# Mutating a nanobody against a DUF5615 domain protein

The target was a DUF5615 domain-containing protein from Cytophagales, and the sequence used may represent one domain of it.

Target sequence: MKILLDENLHNKLKFRFPDHEVTTVRDMGWSGKRNGELMKLMIDYEFELLVTLDKGFDHQHNFNKYPIPVLVLKVKRSDYEYLLPLVSKIKAVLDSELSQGVTVILPD

Starting nanobody (VHH): QVQLVESGGGLVQPGGRLRLSCAASGFTFSFDDMQWYRQSPGTERELVAAIDKSGTPLDYGDSVKGRFTISRDNAKTTVYLEMNSLKPEDTATYYCSATRGPHMYWGRGTQVTVSS

Modelled complex:
Amino acid sequence: MKILLDENLHNKLKFRFPDHEVTTVRDMGWSGKRNGELMKLMIDYEFELLVTLDKGFDHQHNFNKYPIPVLVLKVKRSDYEYLLPLVSKIKAVLDSELSQGVTVILPD
Amino acid sequence: QVQLVESGGGLVQPGGRLRLSCAASGFTFSFDDMQWYRQSPGTERELVAAIDKSGTPLDYGDSVKGRFTISRDNAKTTVYLEMNSLKPEDTATYYCSATRGPHMYWGRGTQVTVSS
């Protein structure tokens, strides 16, 4: 699966999914792109999934309008140590059939 | 054409040590990050260690932390893995990886077997 990590995710997270084609907004040179512009780029570059942090209602609302699935990680803080426990849950979702729209991943 | 070649694998007794090397060739640029991964039969490929362009370790797998050390030599475009206090659980194919911008490159792997 070709996966884009949003710029607010810790860049180290990309190393935890070696069985997928994972890159970041920062590594693509797309930092600061607005959601509509980012989604157009994702379609053009054939990305299949966006992974992002919970940015509130406006962010979720915008992603529900796009054809590319979105995984929203609900974490207390964006530090790498808070993202690591979600890796196994993310992998489980990637092994399943993803539906269009937003899927939310919660910590235990 | 970019090519990564691992070496230094082999058979070693529990408690032993090995040093893996991965040399890159066929390129005209510097890599950003370099990494080691491993995979045992019937398991997913897992991160062992990652190191940034400056030679600062970025991450270690929980099961190898404190026993393995990643380092790199940018003049030789080579990444190393020092493996100490080896356990049977460390038996795997070890893969070298490197990144440049959005691109990731992989080696073909080297076998490490820890057995009494």

Residues are numbered sequentially along each chain, without an antibody numbering scheme. The site centred on target F15, a helical aromatic residue flanked by the basic K12, K14 and R16. Binder D33, Q35, L47, A50 and L58 gathered around F15, while binder framework residues Y37, R45 and W106 lay against target P18 in the following loop.

All structures and outcomes described here were computed, by predicting each complex and scoring its interface, and none was measured. Each candidate was built from the current lead and compared with it.

## Candidate 1: D33L and S54G

With D33L in CDR1 and S54G in CDR2, the binder was far inferior to the starting design by the score. Binder D33 had formed a salt bridge with target K14, which leucine cannot do, while S54 had no consistent partner. The mutant could not be placed reliably on the target, and neither mutation could be blamed individually. Both were discarded.

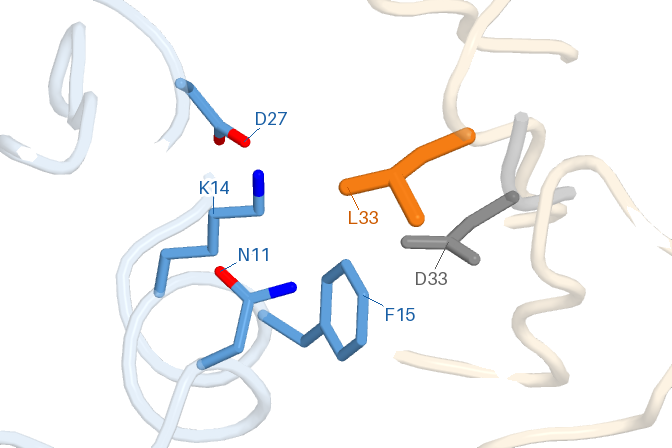
D33L is shown with the old side chain in gray, the new one in orange, and target N11, K14, F15 and D27 in blue. In every panel, a dashed line is a polar contact in that particular model; a bond that most other predictions lack is treated as absent in the text.

## Candidate 2: Q35I and M104F

Combining Q35I in CDR1 with M104F in CDR3 improved the modelled interface. Isoleucine kept the contact with target F15, offering a nonpolar surface in place of an amide. Binder M104 had only grazed F15, whereas F104 rested on target strand residues E21 and V22. Either change could have contributed, and both entered the current lead.

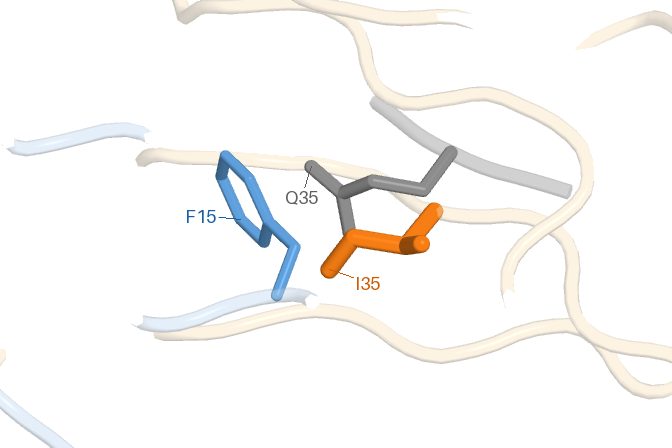
Q35I is shown beside target F15.

## Candidate 3: F104L

The F104L mutant was predicted to bind worse. The phenylalanine ring had covered target E21 and V22, but leucine made no lasting contact. Hydrophobicity alone therefore seemed insufficient without the reach and flat face of the ring, and F104 stayed.

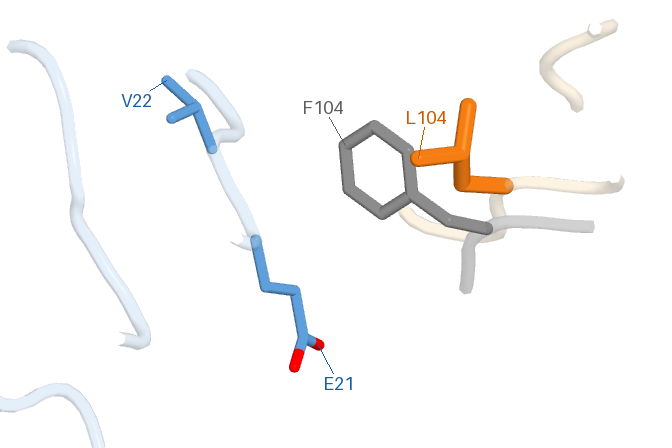
F104L is shown with target E21 and V22.

## Candidate 4: D33Y

Introducing D33Y in CDR1 gave a candidate predicted to bind more tightly. Aspartate had paired with target K14 and touched F15, but it also sat near the negatively charged target D27. Tyrosine hydrogen-bonded to target N11, K14 and D27 and packed against K14, F15 and D27.

Relief of repulsion and broader contact probably outweighed the lost salt bridge, since a neutral hydroxyl can engage neighbours of either charge. Y33 joined I35 and F104 in the current lead.

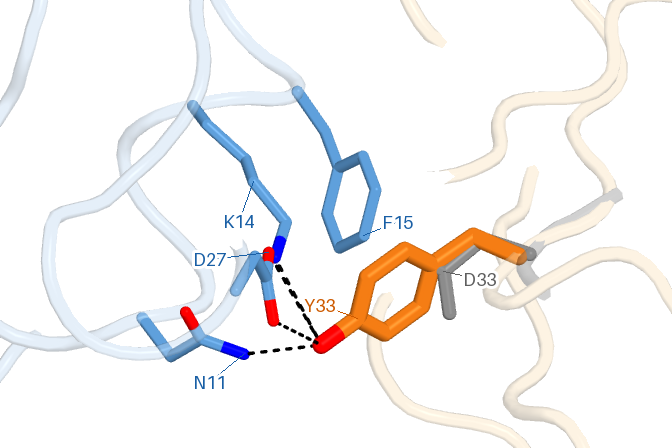
D33Y is shown among target N11, K14, F15 and D27.

## Candidate 5: I35L

With I35L, the modelled interface deteriorated. Both isomers touched target F15, but binder Y33 lost its hydrogen bonds to target K14 and D27, along with its packing against D27. Isoleucine branches closer to the backbone than leucine, and that shape may have seated CDR1 more favorably. The current lead kept I35.

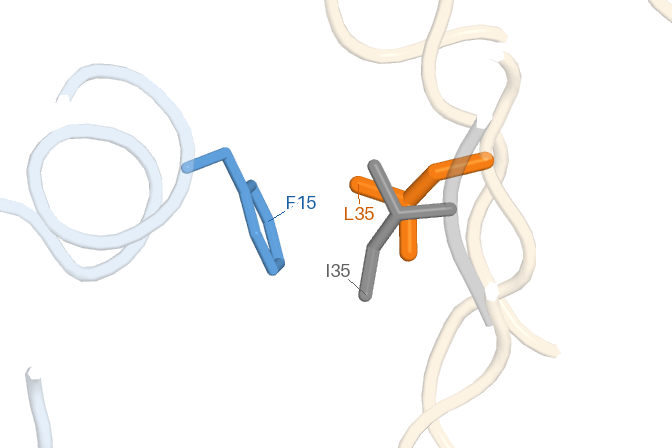
I35L is shown next to target F15.

## Candidate 6: Y33P and F104L

The pair Y33P and F104L was far inferior by the score. Proline retained only the contact with target F15, and L104 failed to engage target E21 and V22. The binder also shifted, with A50 and L58 leaving F15. Proline restricts the backbone and may have distorted CDR1, adding to the cost already seen for F104L. Neither was retained.

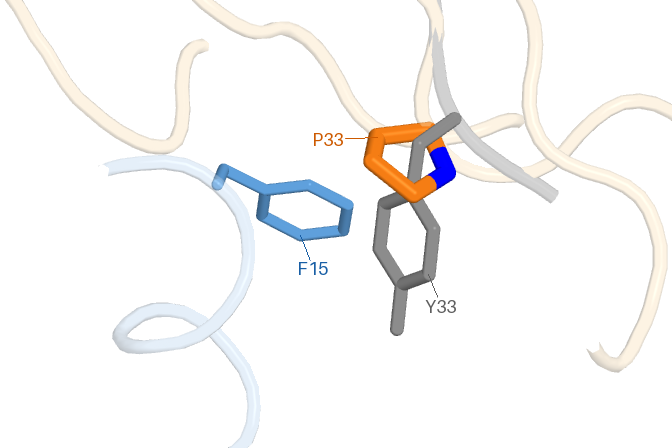
Y33P is shown near target F15, with the old binder superimposed on the new pose.

## Candidate 7: L58G

The CDR2 mutation L58G was predicted to make binding much weaker and was rejected. The backbone hydrogen bond to target K12 survived, but glycine had no side chain to lay against target F15. Binder Y33 also lost its hydrogen bonds to target K14 and D27, suggesting that packing at position 58 supported contacts beyond its own.

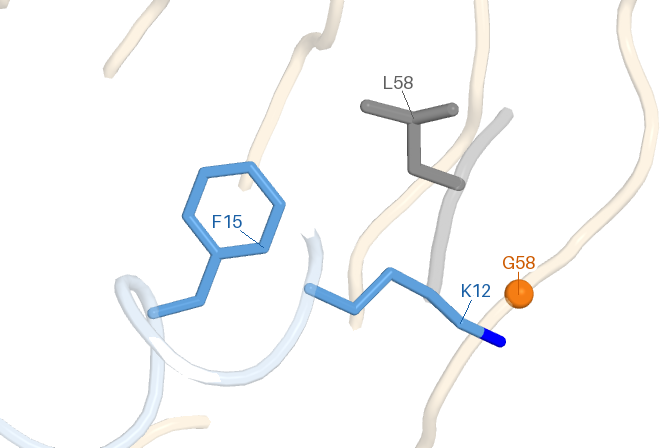
L58G is shown with target K12 and F15.

## Candidate 8: I35Q

The reversion I35Q was inferior by the score. Glutamine still touched target F15, but binder Y33 lost the same contacts as with I35L. This single change supported a benefit from isoleucine itself, at least alongside Y33 and F104. Because nonpolar leucine had also fallen short, shape probably mattered, and I35 remained.

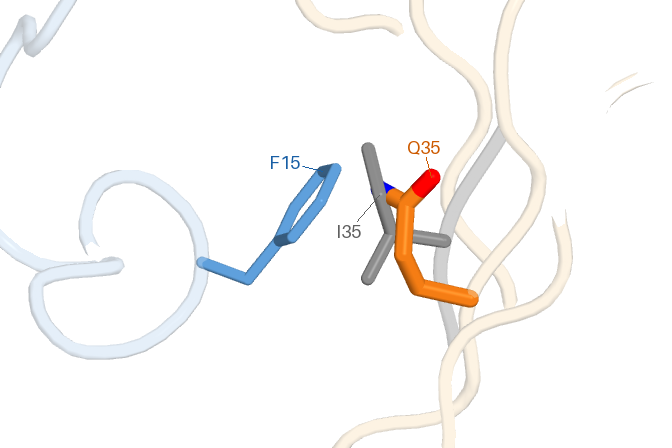
I35Q is shown against target F15.

## Candidate 9: D59Y

After D59Y in CDR2, the modelled interface deteriorated sharply. Aspartate had formed a salt bridge with target R16, hydrogen-bonded to Y80, and packed against K12 and Y80. Tyrosine hydrogen-bonded to R16 and touched R16 and Y80, but the charge pairing disappeared, as did the backbone bond from binder L58 to target K12. This basic patch appeared to prefer a compact acidic residue, and D59 was kept.

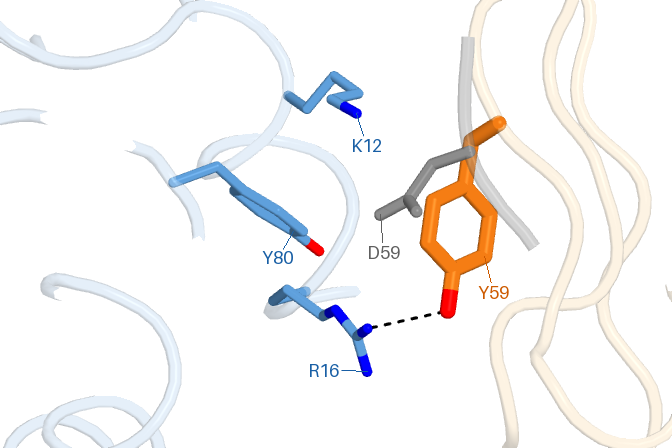
D59Y is shown among target K12, R16 and Y80.

## Candidate 10: Y33D and F104V

A candidate carrying Y33D and F104V was predicted to bind more weakly and was set aside. Aspartate recovered the salt bridge with target K14 but gave up tyrosine's bonds to N11 and D27. Valine, like leucine before it, found no stable contact in place of target E21 and V22. Both losses plausibly contributed.

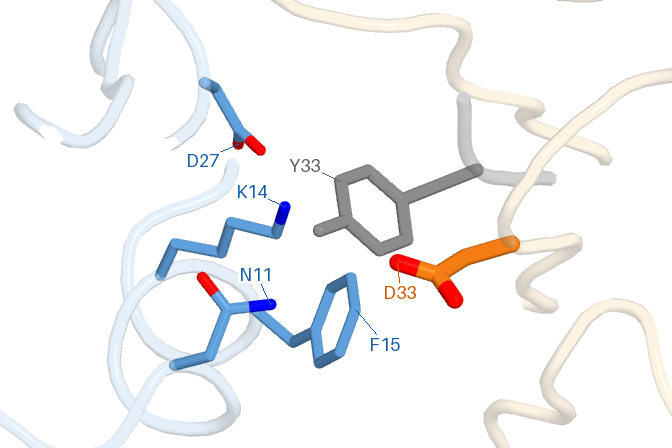
Y33D is shown with target N11, K14, F15 and D27.

## Candidate 11: Y33M

On its own, Y33M was far inferior by the score. Methionine packed against target K14 and F15 but reproduced none of tyrosine's hydrogen bonds. Elsewhere, binder I35 left F15 and binder E44 lost its salt bridge with target K91. Nonpolar bulk apparently could not replace a rigid ring with a polar tip, so Y33 stayed.

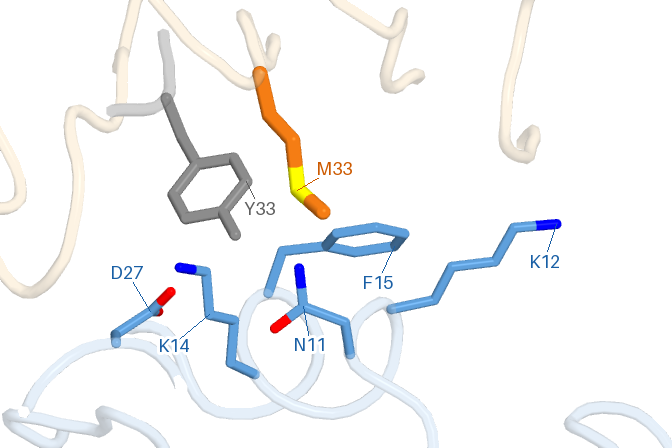
Y33M is shown among target N11, K12, K14, F15 and D27.

## Candidate 12: I35D

The I35D mutant was predicted to bind much worse and was dropped. Aspartate remained against target F15, and binder Y33 lost its hydrogen bond to target K14. These modest contact changes did not explain so large an effect. A likely cost was stripping water from a carboxylate beside a nonpolar ring.

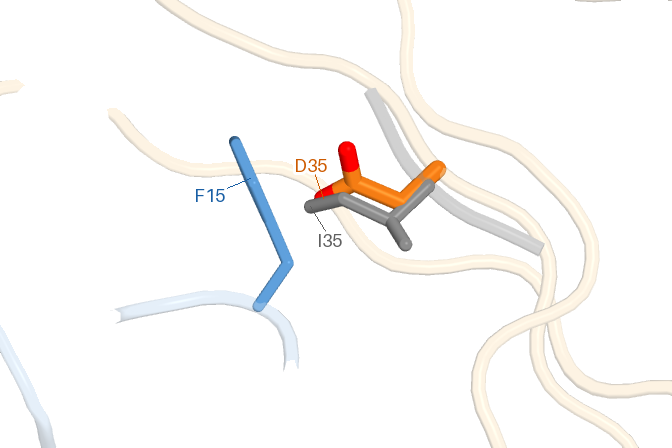
I35D is shown beside target F15.

## Candidate 13: I35L and P102L

Pairing I35L with the CDR3 mutation P102L left the score about the same. Binder L35 still touched target F15. Where P102 had contacted only target M28, leucine also reached K2, T23 and Y45. Since I35L alone had been unfavorable, the two effects may have cancelled. The current lead was unchanged.

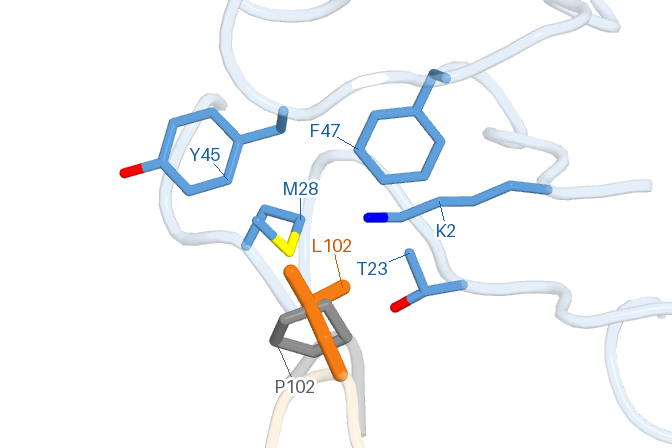
P102L is shown with target K2, T23, M28, Y45 and F47.

## Candidate 14: P102Q

With P102Q, the candidate was predicted to bind about as well as the current lead. Glutamine preserved the contact with target M28 and added a hydrogen bond to target K2. Such a bond may bring little when it merely replaces bonds to water. The mutation was not adopted.

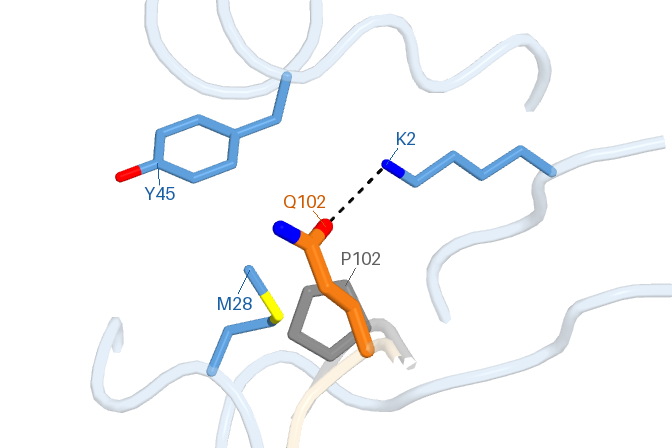
P102Q is shown near target K2, M28 and Y45.

## Candidate 15: L58E and F104L

Together, L58E and F104L made the modelled interface deteriorate greatly. Glutamate gained a salt bridge and packing with target K12, but lost the backbone bond to K12 and the contact with F15. Binder L104 again missed the target strand, and Y33 lost its bonds to target K14 and D27. The new charge pair evidently could not cover the combined losses, and both mutations were discarded.

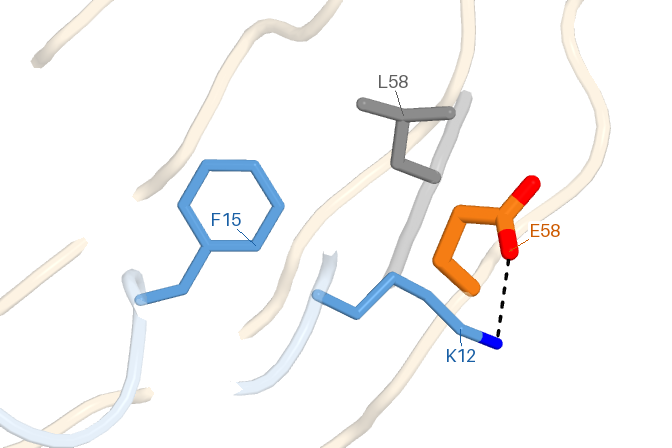
L58E is shown beside target K12 and F15.

## Candidate 16: Y33D and D59Y

The double mutant Y33D and D59Y was far inferior by the score and was rejected. Binder D33 traded tyrosine's hydrogen bonds for the salt bridge with target K14. Binder Y59 contacted target R16 without charge pairing and no longer touched Y80. The overall composition was unchanged, which suggested how much each side chain's value depended on its neighbours.

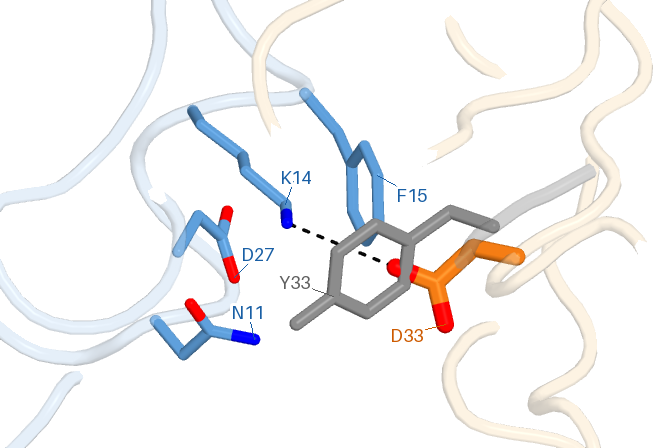
Y33D is shown among target N11, K14, F15 and D27.

## Candidate 17: Y33R and F104R

With Y33R and F104R, the candidate was predicted to bind far more weakly and was not kept. No dependable binding geometry emerged to compare with the contacts of the two aromatic residues. Repulsion between binder R33 and target K14 was conceivable, but the effects of the two arginines could not be separated.

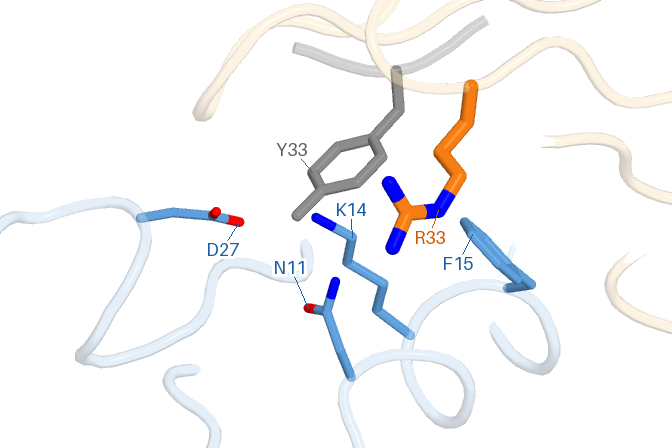
Y33R is shown with target N11, K14, F15 and D27.

## Candidate 18: L58Q

The L58Q mutation left the modelled interface essentially unchanged. Like leucine, glutamine maintained the backbone bond to target K12 and lay against F15. Glycine and glutamate had both lost the F15 contact, so preserving it seemed more important than being strictly nonpolar. The current lead retained L58.

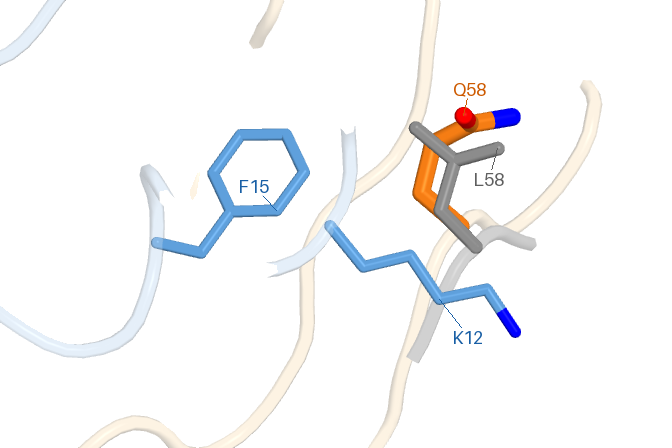
L58Q is shown next to target K12 and F15.

## Candidate 19: P102L

Introduced alone, P102L was superior by the score. Leucine extended proline's contact with target M28 to K2, T23 and Y45, this time with binder I35 in place. Broader packing probably supplied the gain, and the result supported the idea that I35L had masked it in candidate 13. L102 entered the current lead.

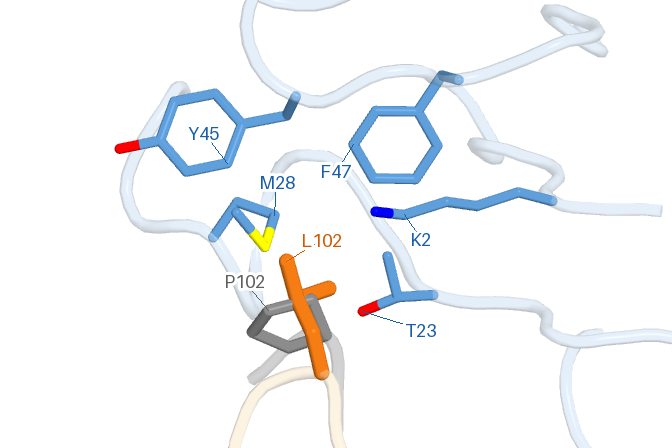
P102L is shown among target K2, T23, M28, Y45 and F47.

## The design with D33Y, Q35I, P102L and M104F

Candidate 19 was the best design overall. It was far superior to the starting nanobody by the score, and its interface was predicted with confidence.

Final sequence: QVQLVESGGGLVQPGGRLRLSCAASGFTFSFDYMIWYRQSPGTERELVAAIDKSGTPLDYGDSVKGRFTISRDNAKTTVYLEMNSLKPEDTATYYCSATRGLHFYWGRGTQVTVSS

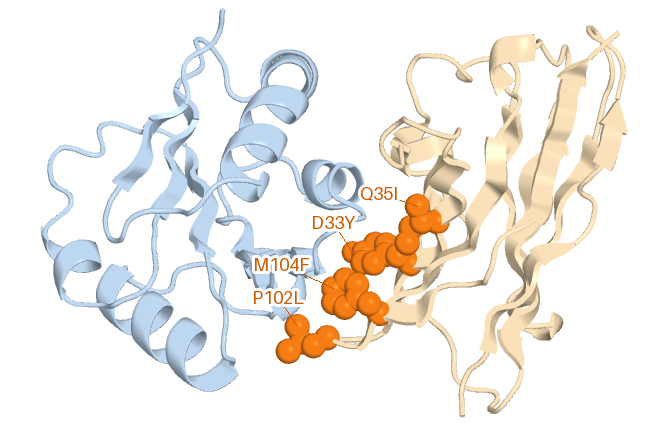
The whole final complex is shown with the target in pale blue, the binder in pale orange, and the side chains that differ from the start as orange spheres.

## What the predictions favored against this target

The predictions favored a binder that enclosed target F15, using isoleucine at position 35 and leucine or glutamine at 58, supported by L47 and A50. The polar surroundings called for tyrosine at binder position 33, bridging target K14 and D27, and aspartate at 59, engaging target R16 and Y80. In CDR3, leucine at 102 and phenylalanine at 104 extended the packing onto the target's strands. Binder framework residues Y37, R45 and W106 covered target P18, and E44 paired with target K91, although these positions were never varied.

The predictions disfavored aspartate or methionine at binder position 33, glycine at 58, tyrosine at 59, and a smaller aliphatic residue at 104. At 35, leucine, glutamine and especially aspartate all fell short. An added salt bridge or hydrogen bond did not guarantee a gain, and the favored side chains suited both the shape of their patch and all the charges around it.